The target is an Emp24/gp25L/p24 family protein from Chloroflexota, and the sequence shown may be only one domain of it. Every structure and every outcome described here is computed; nothing has been measured in an assay.

Target sequence: MFFLSGCFLISGAVESTDSTPDGGNVYVGFVSAEGNDTRTVTTNFPNQTLEVTVFAQNQNGQMRVEILDTQNSVSLVVDGQAEEQARVGTVQTNAAGEFRYRVRTTGAQRGAFQILYQPTNG

The binder is a 68-residue minibinder, and it begins as the first parent sequence: MKIVRIYKRGNFLIARLDGKFYVFKIKDGEVIEPLNGYSKFVYKIYEIAKRVVKEYPDPDELEVEVPQ

The site on the target is mostly strand, with loops at its edges. Its strands offer a greasy patch made of F55, A86, V88 and L116. Around that patch lie polar and acidic groups: E51, Q85, Q114 and Q118 on strands, and D22, E83, E84 and N121 in loops. A binder therefore has two jobs here, covering the patch and satisfying its charged, hydrogen-bonding rim.

In the starting model, the binder's F12, I14 and V23 all lie against the target's F55, while F21 covers L116 and L35 covers V88. At the rim, R9 forms a salt bridge with E84 and a hydrogen bond to Q114, N11 hydrogen-bonds to E83, and N36 to E51.

The first mutant carries R9->L, F12->M and F21->L on the binder: predicted binding goes down against the parent sequence. In the parent, R9 pairs with E84, F12 rests on F55, E84 and A86, and F21 covers L116 while its backbone hydrogen-bonds to Q118. The mutant's pose is too uncertain to read new contacts from. Leucine has no charge to offer E84, which may contribute, but three substitutions arrive together and none can be singled out.

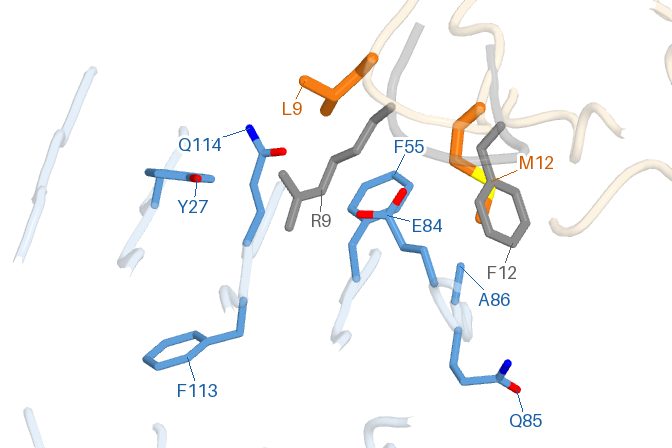
Close-up of R9->L and F12->M, with the old side chains in gray, the new ones in orange and target residues including F55, E84 and Q114 in blue. Dashes in these pictures mark polar contacts in a single prediction; the description keeps to bonds found in a majority of the models.

Carrying V23->H, the binder is predicted to form a weaker interaction with the target than the parent sequence does. V23 sits on strand 3 and lies against F55. The model of the mutant is not reliable enough to show where H23 goes. A likely reason is polarity: histidine is a poorer match than valine for a greasy neighbor.

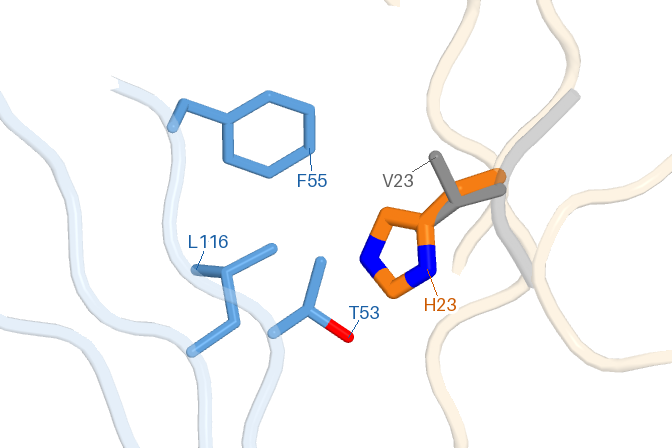
Close-up of V23->H beside the target's T53, F55 and L116.

Y7->V, I14->V and L35->N together weaken predicted binding to the target. Y7 only grazes Q114 and L116, I14 covers F55 and L116, and L35 covers V88. Again the new pose is uncertain. Two of the changes trim side chains and the third puts a polar amide where leucine met V88, so lost greasy cover is a plausible cause, though the share of each is unknown.

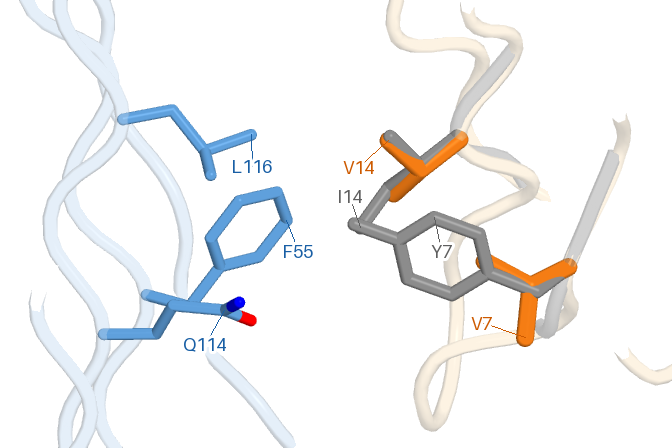
Close-up of Y7->V and I14->V, laid onto the parent's pose, near the target's F55, Q114 and L116.

If F12->L is made, the binder is predicted to bind the target worse. This mutant changes one residue only, so the result belongs to position 12. F12, on strand 2, spreads over F55, E84 and A86. Leucine is still greasy but smaller and not aromatic, which suggests that the flat ring matters here. No trustworthy pose is available to confirm it.

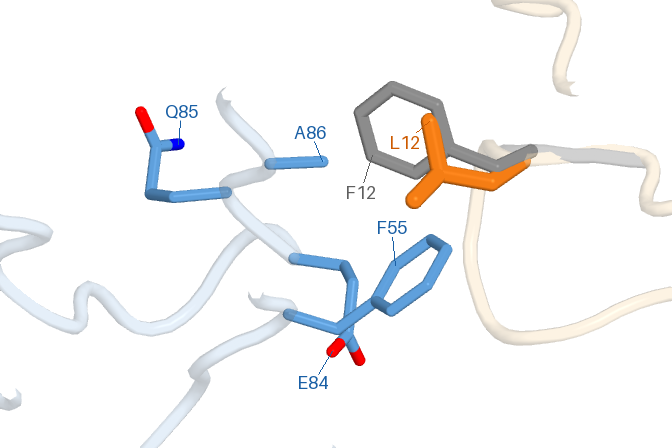
Close-up of F12->L, laid onto the parent's pose, with the target's F55, E84, Q85 and A86.

N11->D, I14->P and F21->Y, taken together, seem to hurt, according to the prediction. N11 hydrogen-bonds to E83 in the parent, I14 covers F55 and L116, and F21 covers L116. The mutant's contacts cannot be read with confidence. Aspartate would bring a negative charge toward the negative E83, and proline is a poor fit within a strand; either could contribute, and the trio does not separate them.

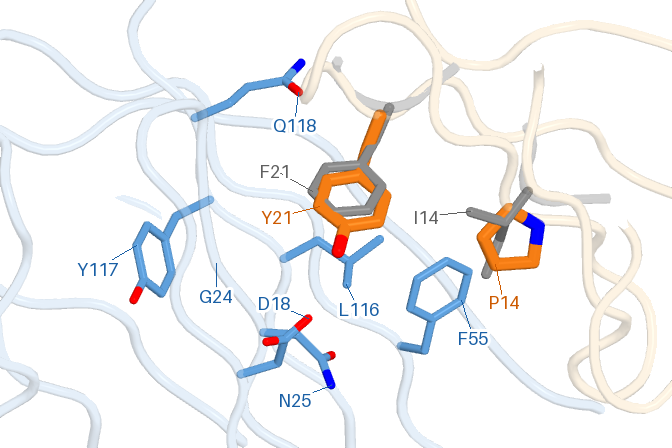
Close-up of I14->P and F21->Y, with target residues including F55, L116 and Q118.

What happens to predicted binding with K20->H, Y38->N and I45->L is that it goes up, by a large margin. K20, on strand 3, merely brushes Q118 and P119; H20 hydrogen-bonds to both E51 and Q118 and rests on Q118. Y38 and I45 touch nothing steadily before or after. The whole pose also shifts: N11 gains packing on E83, while R16 loses its salt bridge with D18. Histidine's ability to hydrogen-bond suits this polar edge, but the gain belongs to the trio. All three substitutions are carried forward in the new parent sequence.

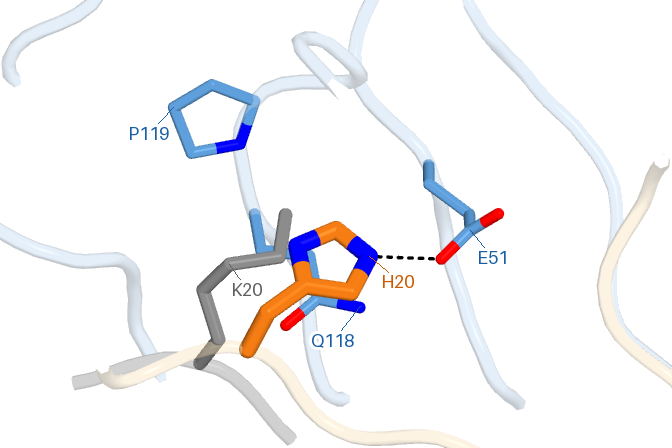
Close-up of K20->H with the target's E51, Q118 and P119.

P34->S on the binder: predicted binding falls far below that of the new parent sequence. P34 lies on strand 4 and makes no steady contact with the target, and neither does S34. Elsewhere, H20 loses its hydrogen bond to E51 while R9 gains packing on E84. Serine is more flexible than proline, so the local backbone may be less well held, but the contacts alone do not explain so large a drop.

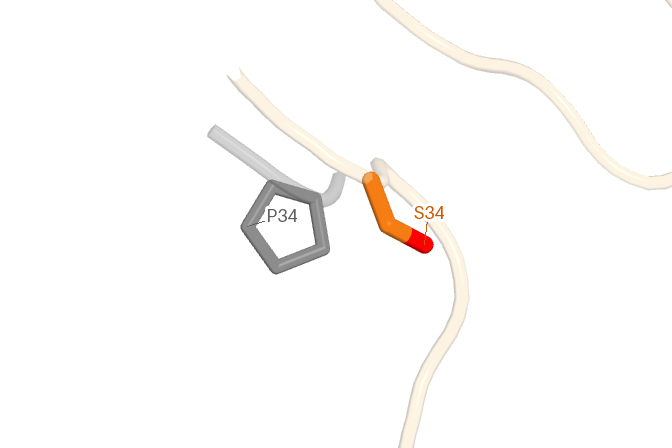
Close-up of P34->S, where no target residue is close enough to be drawn.

Carrying R9->H, R16->K and L35->M, the binder is predicted to form a far weaker interaction with the target than the parent sequence does. H9 stays on F55 and hydrogen-bonds to E84, but the salt bridge with E84 and the hydrogen bond to Q114 are gone. K16 loses R16's light touch on D22, and M35 only skims A86 and V88, which L35 covers firmly. Weaker contacts at all three positions fit the result, without ranking them.

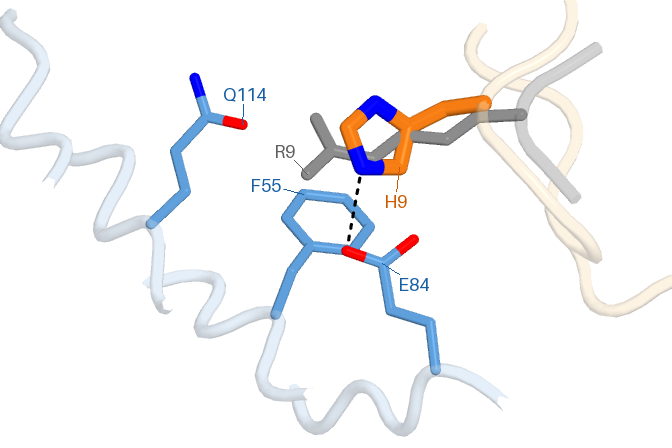
Close-up of R9->H with the target's F55, E84 and Q114.

I14->M is predicted to strengthen binding to the target. It is a lone substitution on strand 2, so the gain is its own. Both I14 and M14 lie against F55, and the listed contacts do not otherwise change. Methionine is longer and more flexible than isoleucine, and may settle better against the aromatic ring. M14 joins the parent sequence.

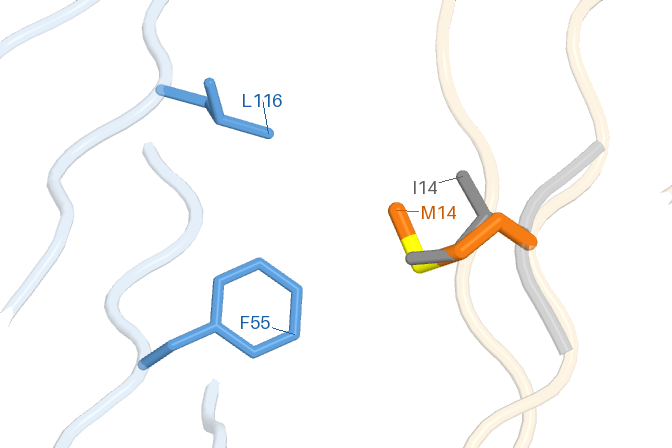
Close-up of I14->M with the target's F55 and L116.

If F12->N, F21->D and L35->P are made, the binder is predicted to bind the target far worse. Here F12 covers F55, E84, Q85 and A86, L35 covers A86 and V88, and F21 contributes a backbone hydrogen bond to Q118. The mutant's pose is unreliable. Replacing two aromatic rings with small polar or charged groups, and a leucine with proline, probably strips greasy cover from the patch, though the blame cannot be divided.

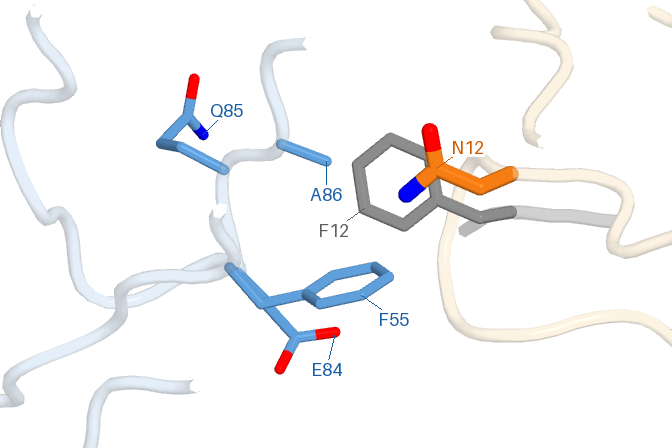
Close-up of F12->N with the target's F55, E84, Q85 and A86.

The L17->F and F41->Y pair seems to help, in the prediction. Neither position, one on strand 2 and one in a loop, steadily touches the target before or after. The new contacts appear next to Y41: S39 hydrogen-bonds to E51, and K40 packs on N121 and hydrogen-bonds to it through its backbone. The pair may act indirectly by resettling that loop, but which member matters is unresolved. Both enter the parent sequence.

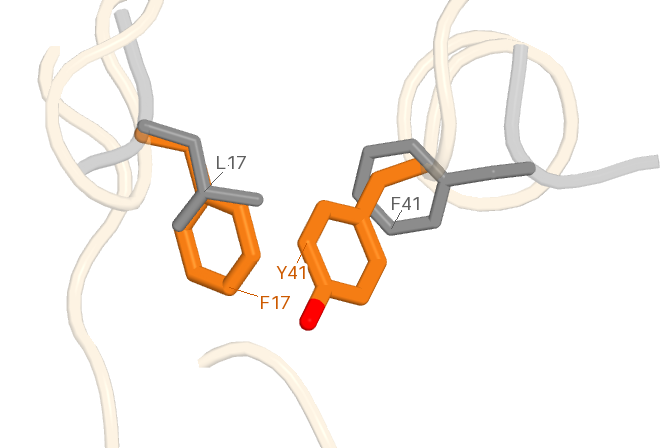
Close-up of L17->F and F41->Y, where no target residue is close enough to be drawn.

What happens to predicted binding with L35->F is that it goes down, and steeply. L35 sits in a loop and covers A86 and V88. F35 still meets A86 but trades V88 for R87. The bulkier ring apparently does not fit where leucine does, and it gives up a greasy partner for a charged one.

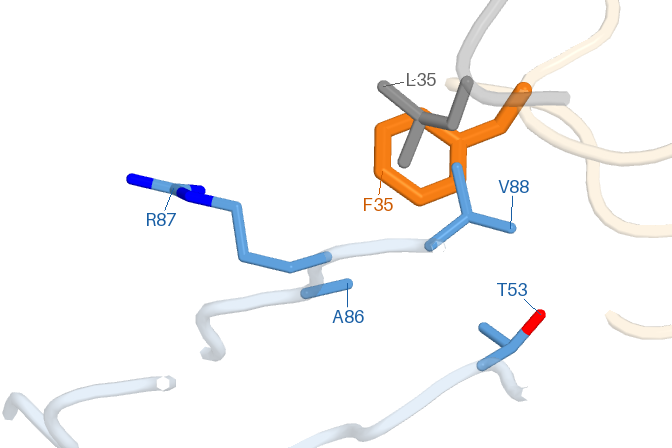
Close-up of L35->F with the target's T53, A86, R87 and V88.

N11->Y on the binder: predicted binding is down against the parent sequence. N11 both hydrogen-bonds to E83 and packs on it; Y11 keeps only the packing. Loss of that polar contact is the simplest reading, since nothing else is changed.

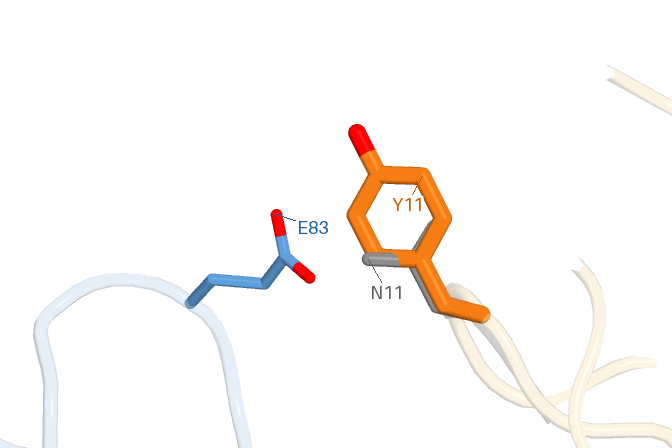
Close-up of N11->Y with the target's E83.

Carrying Y22->H, K25->T and L35->I, the binder is predicted to form a far weaker interaction with the target than the parent sequence does. I35 still covers A86 and V88, and position 25 has no steady contact either way. H22, however, loses Y22's hydrogen bond to N121, and the hydrogen bonds from H20 to E51 and Q118 and from S39 to E51 vanish too. The loss of this polar network fits the drop, but no single substitution can be held responsible.

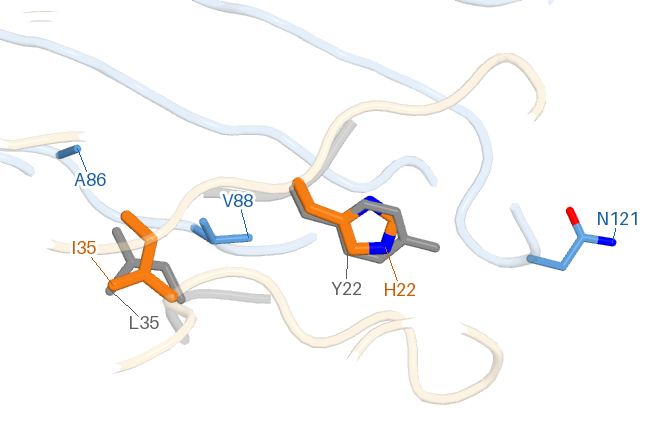
Close-up of Y22->H and L35->I with the target's A86, V88 and N121.

L35->Y with K40->T sharply weakens predicted binding to the target. L35 covers A86 and V88; K40 packs on N121 and hydrogen-bonds to it through its backbone. The mutant's pose is uncertain. Tyrosine is larger and more polar than leucine, so a poor fit at position 35 is plausible, but K40->T may also contribute.

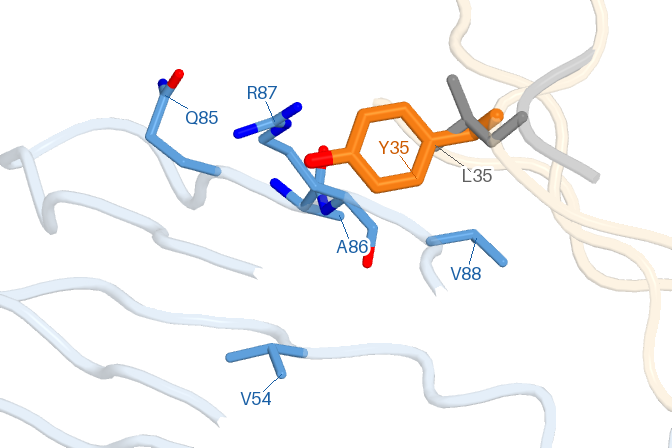
Close-up of L35->Y, laid onto the parent's pose, with target residues including A86, R87 and V88.

If F21->L and K40->L are made, the binder is predicted to bind the target about equally well. L21 gives up F21's packing on L116 and Q118 but keeps the backbone hydrogen bond to Q118. L40 keeps both of K40's contacts with N121, one of them made by the backbone. Since those backbone bonds survive, these two side chains may matter less than their contacts suggest. The parent sequence stays as it was.

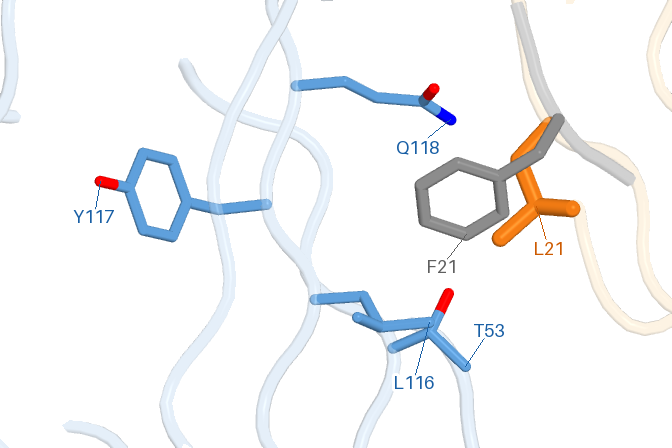
Close-up of F21->L with the target's T53, L116, Y117 and Q118.

Together, R9->M, F21->I and Y22->G seem to hurt badly, by the prediction. The parent's R9 has its salt bridge with E84 and hydrogen bond to Q114, and Y22 its hydrogen bond to N121. The mutant's pose cannot be trusted. Methionine carries no charge and glycine has no side chain to reach N121, so lost polar contacts are a reasonable guess, shared among the three.

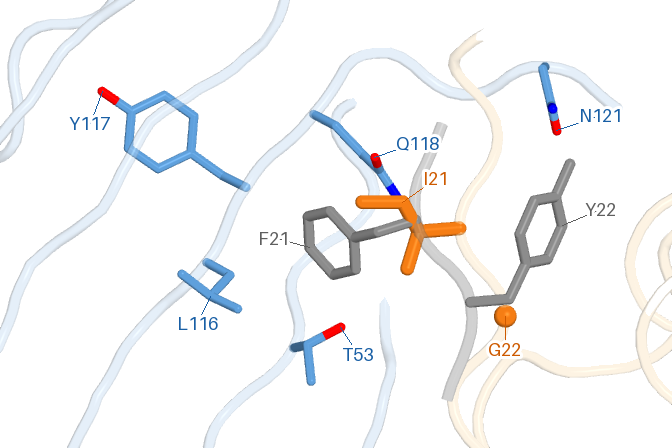
Close-up of F21->I and Y22->G, laid onto the parent's pose, with target residues including L116, Q118 and N121.

What happens to predicted binding with R9->H and F12->Q is that it goes down a long way. R9 serves E84 and Q114, while F12 covers F55, E84, Q85 and A86. No dependable pose emerges. Glutamine lacks the greasy ring that F12 lays on F55, and histidine is a less certain positive charge than arginine; the pair leaves their shares open.

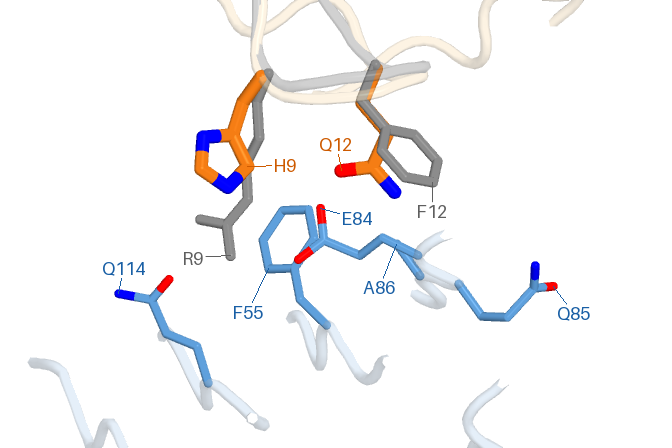
Close-up of R9->H and F12->Q, laid onto the parent's pose, with target residues including F55, E84 and Q114.

F21->Q on the binder: predicted binding stays about level with the parent sequence. Q21 loses the packing on L116 and Q118 but retains the backbone hydrogen bond to Q118. This lone substitution suggests that the aromatic ring at 21 is dispensable in this parent, which is not replaced.

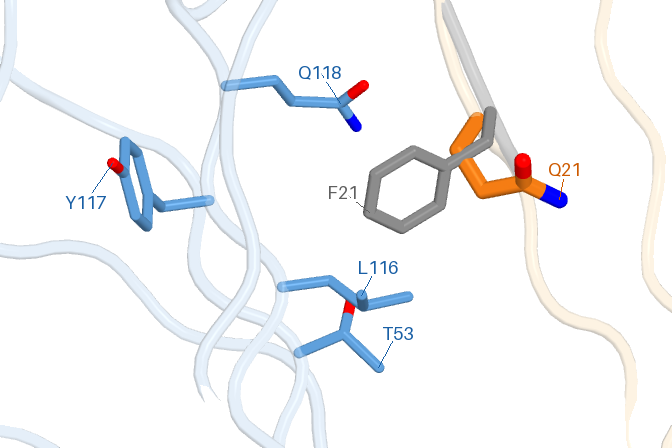
Close-up of F21->Q with the target's T53, L116, Y117 and Q118.

The best design overall is therefore the parent sequence that holds I14->M, L17->F, K20->H, Y38->N, F41->Y and I45->L, predicted to bind far better than the starting design: MKIVRIYKRGNFLMARFDGHFYVFKIKDGEVIEPLNGNSKYVYKLYEIAKRVVKEYPDPDELEVEVPQ

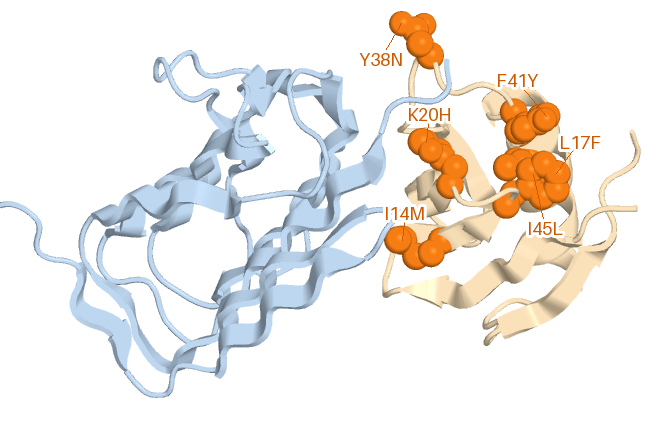
The whole final complex, with the target in pale blue, the binder in pale orange and the side chains that differ from the start as orange spheres.

What this target wants from a binder, as far as the predictions favor anything, is a greasy center with a polar rim. At the center, position 12 calls for phenylalanine over F55 and A86; even leucine alone costs binding. Position 14 favors a flexible greasy side chain, methionine, against F55, and position 23 favors valine over histidine. Position 35 favors leucine over A86 and V88: phenylalanine alone is much worse, and every other replacement tried there also loses, though always in company.

At the rim, position 9 appears to want arginine, facing E84 and Q114, although each replacement came with others. Position 11 favors asparagine for E83 over tyrosine. Histidine at 20, near E51 and Q118, and tyrosine at 22, near N121, look useful, but neither has been tested alone. Position 21 is forgiving of its side chain, at least for glutamine, while its backbone holds Q118.

The predictions advise against placing polar groups over F55, bulky rings at 35, or uncharged side chains opposite E84. They also advise leaving P34 alone: a residue that never touches the target can still matter a great deal.